# Nanobody variants against a putative zinc ribbon domain-containing protein

Target, from unclassified Bacteroidota: MEKQICQSCGITLTEENKGLNADKSQNEEYCHYCFNYGEFTEPKMTLDLQIKKLSEMAISNFNLSEDEALTMAKKTLPKLKRWQH

Starting nanobody, numbered sequentially: QVQLVESVGGLVQPGDSLRLSCAASGPTDDVLAYAWFRQVPGKEREFVSHILFNGKTAYADSVEGRFTISRDSAKRTVYLQMNTLAPEDTAAYYCAARYNVYQSPRRPANVDSWGQGTLVTVSS

The two are predicted to dock like this:
Amino acid sequence: MEKQICQSCGITLTEENKGLNADKSQNEEYCHYCFNYGEFTEPKMTLDLQIKKLSEMAISNFNLSEDEALTMAKKTLPKLKRWQH
Amino acid sequence: QVQLVESVGGLVQPGDSLRLSCAASGPTDDVLAYAWFRQVPGKEREFVSHILFNGKTAYADSVEGRFTISRDSAKRTVYLQMNTLAPEDTAAYYCAARYNVYQSPRRPANVDSWGQGTLVTVSS
């Protein structure tokens, strides 16, 4: 079974980290860090700020350099549903 | 999604070497990391190694210095060279792919696509 990813931050969705819709059912597109109770947790988040935030996670968890983490996030995050206008 | 097919494993003696390969097909341009995990019956899959899109690698402490992960992008293939094999290396080995490198590489739950697995047996 193929795994889904959060359409705001790109992490893998699990039964434990899915966000909630307004009716408290599980949201299948966003994780609970980005979306809860029918709303984005950081509604003023921008793509540039999300790139910076997730680059810091990649550095911490994979020991990437700052340039490598930024390059990866700039390649991957703009493709996610939240950031496509 | 990416499909992953591991090479046939084998039965070897302690001290022997064995090389596994994993052929990737489908939308491989979206893959940011390939990894190997292994599983002894009755236990959770455990992280063995990964290789990132930029070529950086990491290894579990138990295999560092003995195993080497590599990839050939032109052949869309990932390899695991296993040297100095010991009976405790006996396991099913799984190729894995990830579309993100944000959450911990060591948790099987964070893997996006799995191969079917291949058995490696190191006799006692």

All structures and outcomes here are computed predictions, not measurements.

## N54->R

Would N54->R in CDR2 be a step backward for this binder?

Prediction: Yes, binding worsens. N54 hydrogen-bonds to target E68. Arginine could in principle pair with that acid, but the variant cannot be placed reliably, so the cause is unclear. N54 stays.

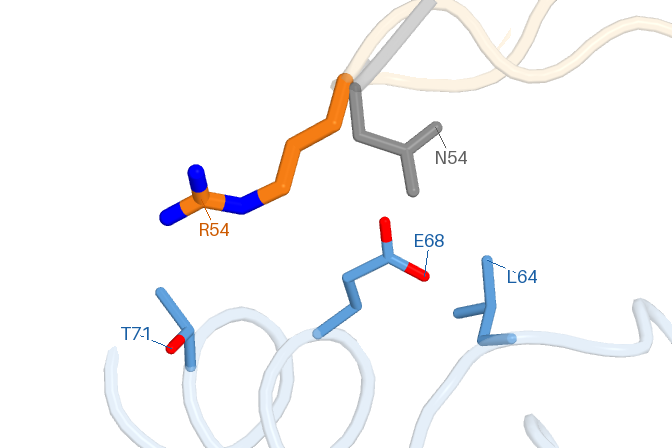
N54->R overlaid on the earlier pose near target L64, E68 and T71, with the old side chain gray, the new orange and target residues blue. In every panel, a dashed line is a polar contact in that particular model; the text goes by what most predictions agree on, which may be fewer bonds.

## F53->W/D112->E

Does the F53->W/D112->E variant gain or lose predicted affinity?

Prediction: It gains a great deal. In CDR2, W53 covers target L64 and M72, as phenylalanine did. In CDR3, the longer E112 keeps aspartate's hydrogen bond to target T12, adds a backbone bond with K3, and rests against K3, I5 and T12. Neither replacement can be credited alone; both enter the working design.

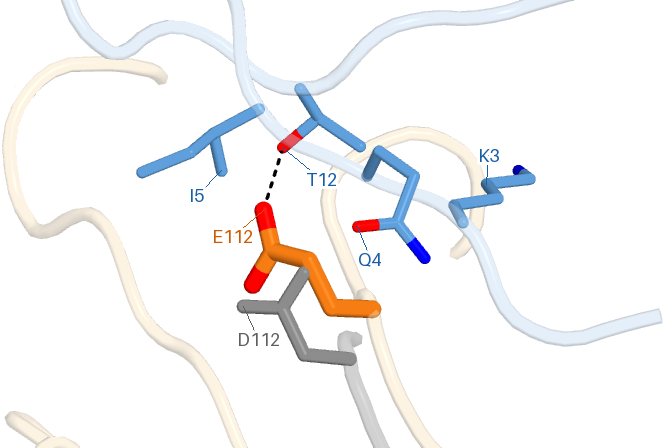
D112->E with target K3, Q4, I5 and T12.

## R98->L

Might R98->L in CDR3 make this a weaker binder in the model?

Prediction: Yes, much weaker. R98 only grazes target F62, yet the leucine variant finds no dependable pose. Arginine may support the loop's shape, and it stays.

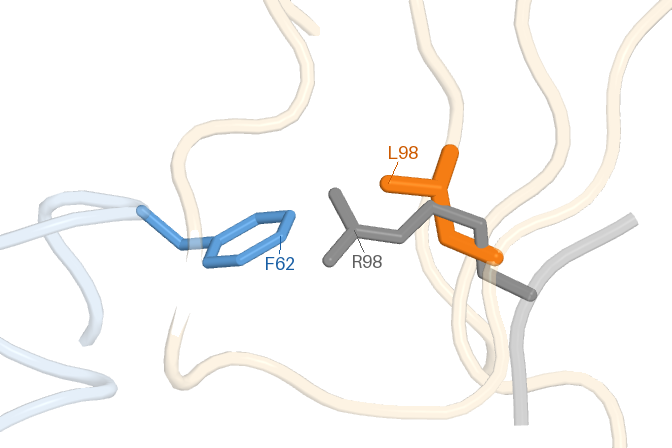
R98->L with target F62.

## L32->F/P105->N

Would L32->F/P105->N be a step backward?

Prediction: Yes, binding worsens sharply. In CDR1, L32 touches target M72 and T76; the bulkier phenylalanine trades T76 for F62. In CDR3, P105 lies against target N61 and F62, while asparagine keeps only F62. Binder Y102 also loses target M57 and M72. Either replacement could be responsible, and neither is kept.

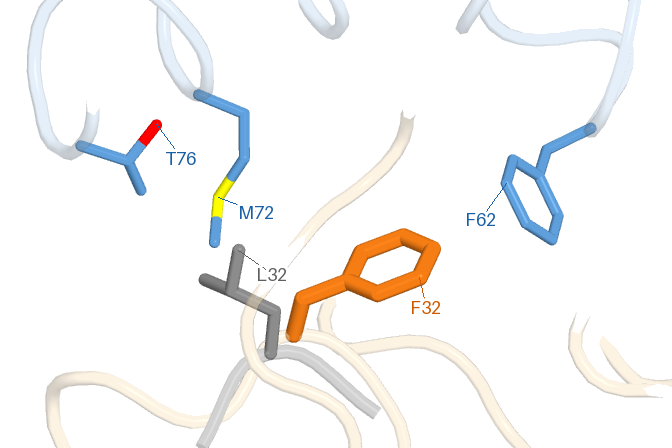
L32->F with target F62, M72 and T76.

## N54->Q

Tell me whether the N54->Q variant gains or loses predicted affinity.

Prediction: It loses affinity. Glutamine keeps the hydrogen bond to target E68 and leans against that residue, but binder A109 loses its backbone bond to target K3. With arginine also unfavorable, this position seems to prefer a short side chain. N54 stays.

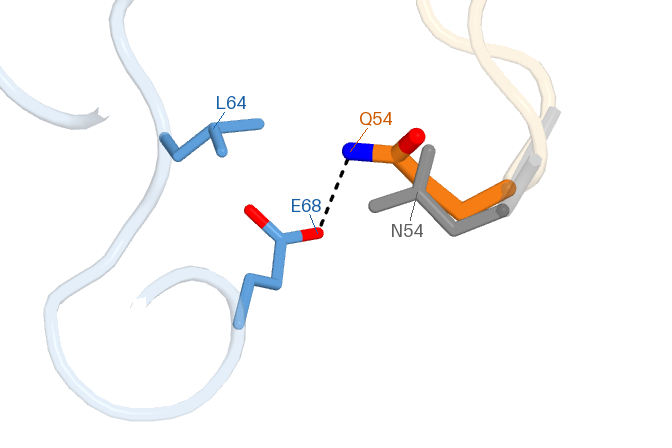
N54->Q with target L64 and E68.

## L32->I

Could you tell me if L32->I weakens modelled binding?

Prediction: Yes, it is weaker. Isoleucine meets target M72 and T76 just as leucine does, so the contacts do not explain the loss. Leucine's shape may simply fit better, and it remains.

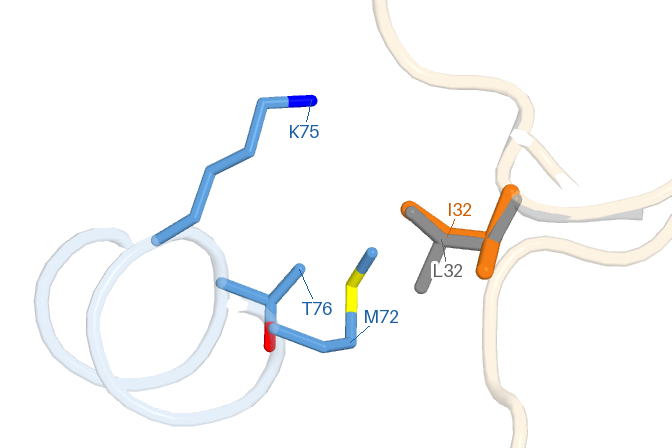
L32->I with target M72, K75 and T76.

## R98->Y

Would R98->Y set this binder back?

Prediction: Yes, binding worsens greatly. Tyrosine gives up arginine's light touch on target F62. Binder Y99 gains target K3 and binder V101 gains target A58, but binder Y102 loses target G10 and M57, and binder Q1 loses target E2. Together with the leucine result, this suggests arginine helps arrange CDR3. R98 stays.

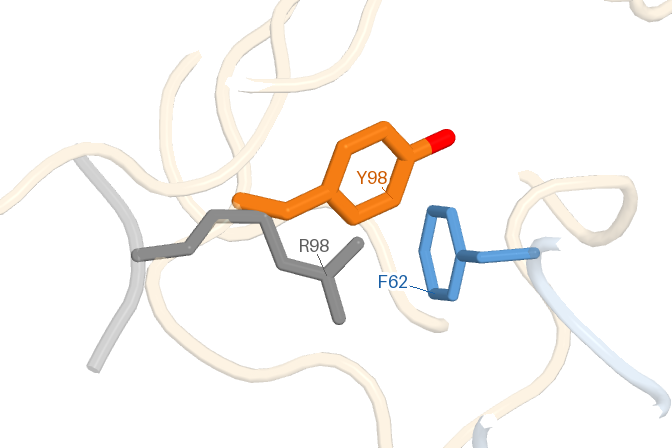
R98->Y with target F62.

## P105->T

Does the P105->T variant gain or lose predicted affinity?

Prediction: It loses heavily. Proline fits against target N61 and F62, whereas the threonine variant has no trustworthy pose. Proline's ring restricts the backbone and offers a nonpolar face, and either may matter here. P105 is retained.

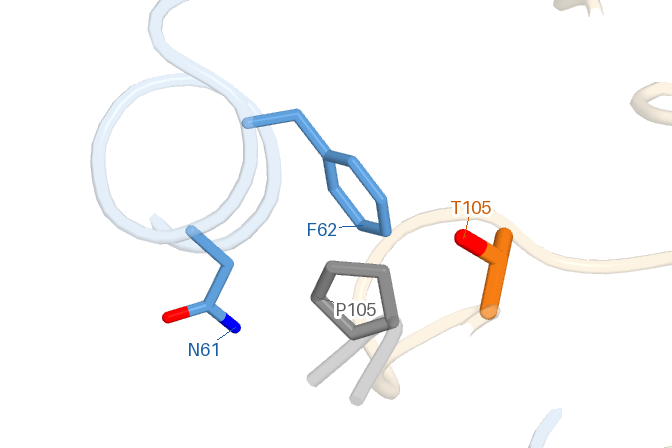
P105->T with target N61 and F62.

## R106->Y

Might R106->Y in CDR3 make this a weaker binder in the model?

Prediction: Not weaker; stronger, in fact. Neither arginine nor tyrosine holds a lasting contact with the target, so any effect of exchanging a charge for an aromatic ring is presumably indirect. Y106 joins the working design.

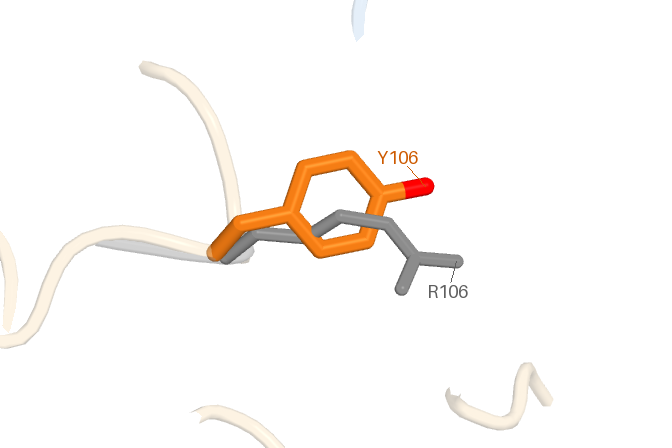
R106->Y, with no target residue near enough to draw.

## L52->R

Would L52->R in CDR2 be a step backward?

Prediction: Yes, binding worsens severely. L52 sits against target F62, and the arginine variant yields no reliable placement. A long, charged side chain probably suits this hydrophobic spot poorly. L52 stays.

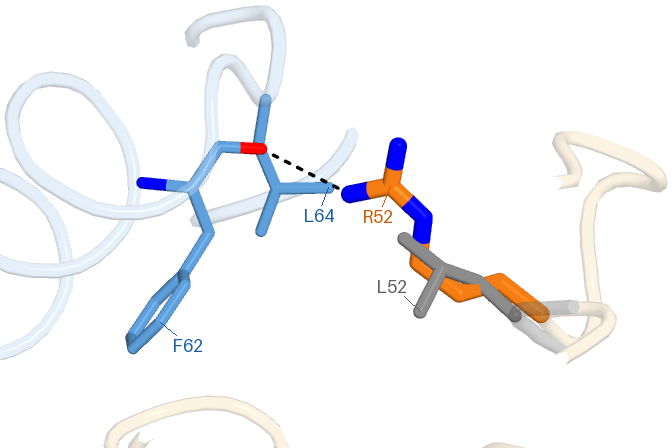
L52->R with target F62 and L64.

## E112->N

Tell me whether the E112->N variant gains or loses predicted affinity.

Prediction: It gains affinity. Asparagine gives up glutamate's close fit against target K3, I5 and T12, but keeps the K3 backbone pairing and the T12 hydrogen bond. It adds a further bond to the K3 backbone, plausibly because an amide can donate hydrogen bonds where a carboxylate cannot. Binder Y99 also now touches and hydrogen-bonds to target E2. N112 enters the working design.

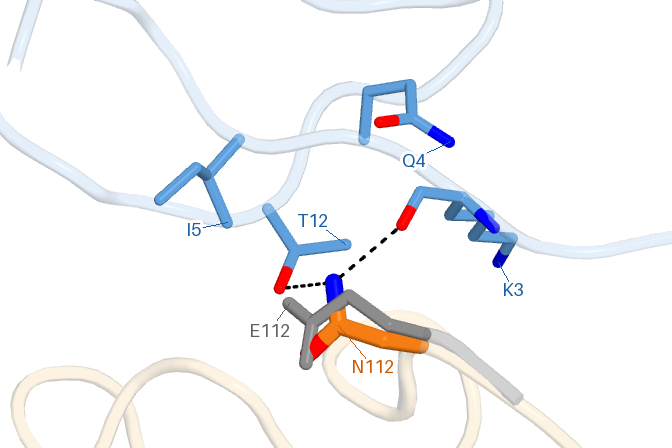
E112->N with target K3, Q4, I5 and T12.

## W53->F/N112->D

Could you tell me if W53->F/N112->D weakens modelled binding?

Prediction: Yes, it is far weaker. Both positions return to their starting residues. F53 keeps target M72 but loses L64, and D112 keeps target T12 but loses its bonds to K3. Binder Y99 loses target E2, and binder Y102 loses target M57. Gains elsewhere, including a salt bridge from binder D30 to target K79, evidently do not compensate. The two effects cannot be separated, and W53 and N112 both stay.

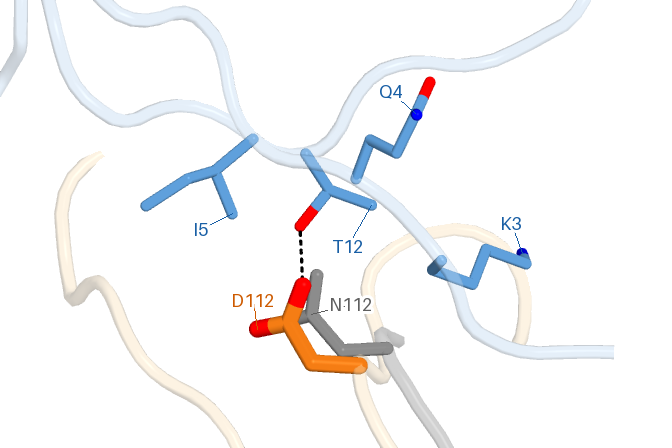
N112->D with target K3, Q4, I5 and T12.

## Y102->F/N110->L

Would Y102->F/N110->L in CDR3 be a step backward?

Prediction: No, a step forward. Without the hydroxyl, F102 loses the hydrogen bond to target T76. It keeps G10, L54, M57, M72 and the backbone bond to N61, and adds I11 and L77, a largely hydrophobic setting that should suit phenylalanine. L110 preserves asparagine's backbone bond to target T12 and also nestles against it. Binder N100 gains a bond to the target's G10 backbone, while binder Q103 loses one to its T12 backbone. The improvement belongs to the pair, and both are carried forward.

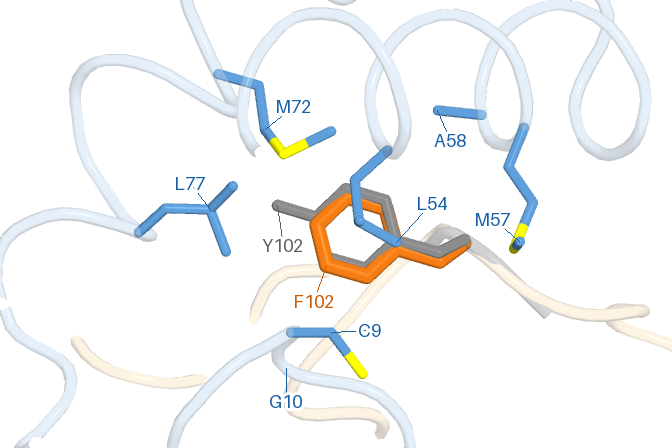
Y102->F with target C9, G10, L54, M57, A58, M72 and L77.

## P105->D

Does the P105->D variant gain or lose predicted affinity?

Prediction: It loses a great deal. Aspartate keeps neither of proline's contacts with target N61 and F62, and binder F102 loses target M57, despite new contacts from binder W53, N100 and Q103. Like asparagine and threonine, it lacks the rigid, nonpolar ring this site appears to favor. P105 stays.

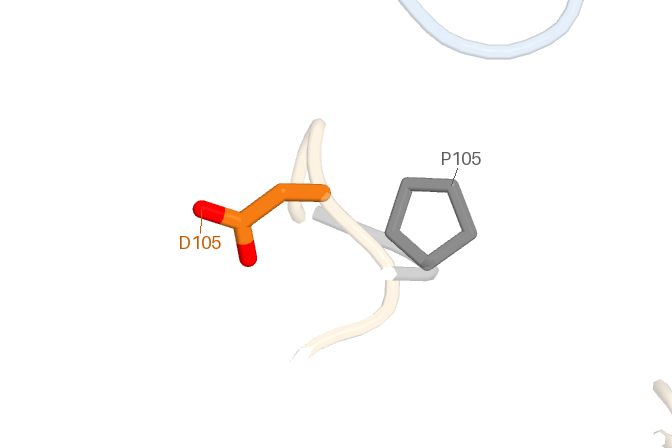
P105->D, with the earlier binder overlaid on the new pose and no target residue near enough to draw.

## N100->L

Might N100->L in CDR3 make this a weaker binder in the model?

Prediction: Yes, much weaker. N100 hydrogen-bonds to target T12 and the G10 backbone. Leucine touches target I5, G10 and T76 but cannot form those bonds, and binder F102 loses target M57. The polar links probably help seat the loop, and N100 remains.

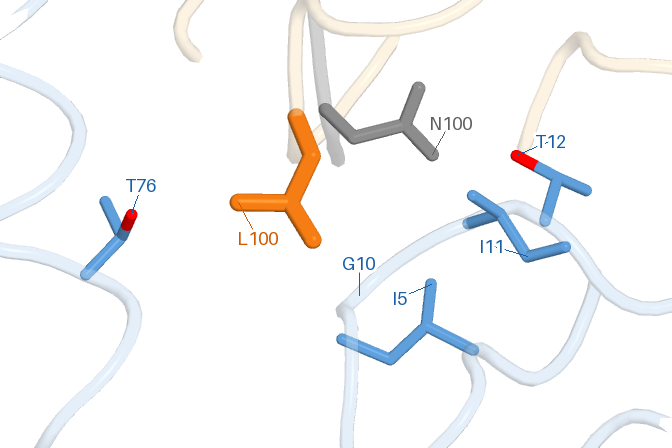
N100->L with target I5, G10, I11, T12 and T76.

## Y99->W

Would Y99->W in CDR3 be a step backward?

Prediction: No, more like standing still. Y99 hydrogen-bonds to target E2 and lies against E2 and I5. Tryptophan merely rests against E2, and the contacts do not show why this costs so little. The working design keeps Y99.

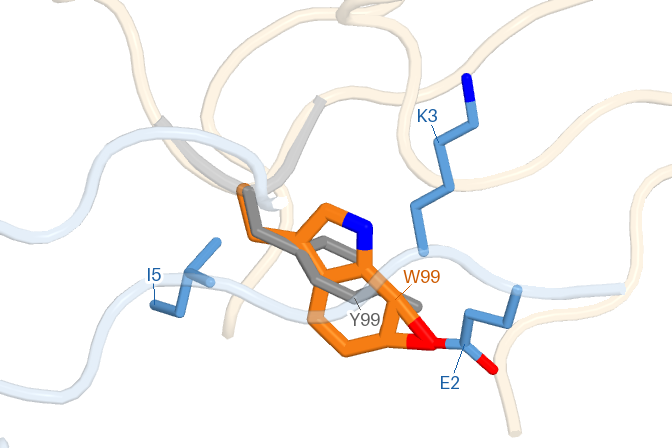
Y99->W with target E2, K3 and I5.

## The resulting design

The best design carries F53->W/Y102->F/R106->Y/N110->L/D112->N. It is predicted to bind far better than the start, with a confidently modelled interface.

Its sequence: QVQLVESVGGLVQPGDSLRLSCAASGPTDDVLAYAWFRQVPGKEREFVSHILWNGKTAYADSVEGRFTISRDSAKRTVYLQMNTLAPEDTAAYYCAARYNVFQSPYRPALVNSWGQGTLVTVSS

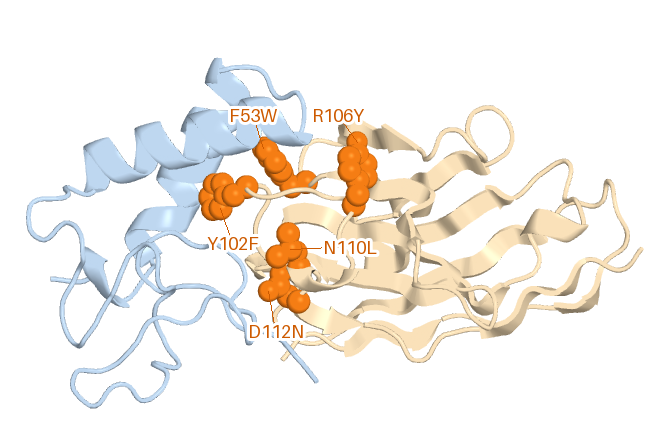
The whole final complex, with the target pale blue, the binder pale orange and side chains that differ from the start as orange spheres.

## What this target wants

The predictions favor nonpolar side chains against the target's helices. Binder F102 sits among target L54, M57, M72 and L77, binder L52, V101 and P105 meet target F62, and binder L32 and W53 cover target M72. The support for W53, F102 and L110 comes only from paired replacements.

Elsewhere, they favor short amides: binder N100 for target G10 and T12, binder N112 for target K3 and T12, and binder N54 for target E68, which also forms a salt bridge with binder K56. Binder position 99 accepts tyrosine or tryptophan, while R98 and Y106 are preferred despite little or no target contact.

On the binder, the predictions argue against a positive charge at 52, longer side chains at 54, isoleucine at 32, leucine at 100, and giving up R98 or P105.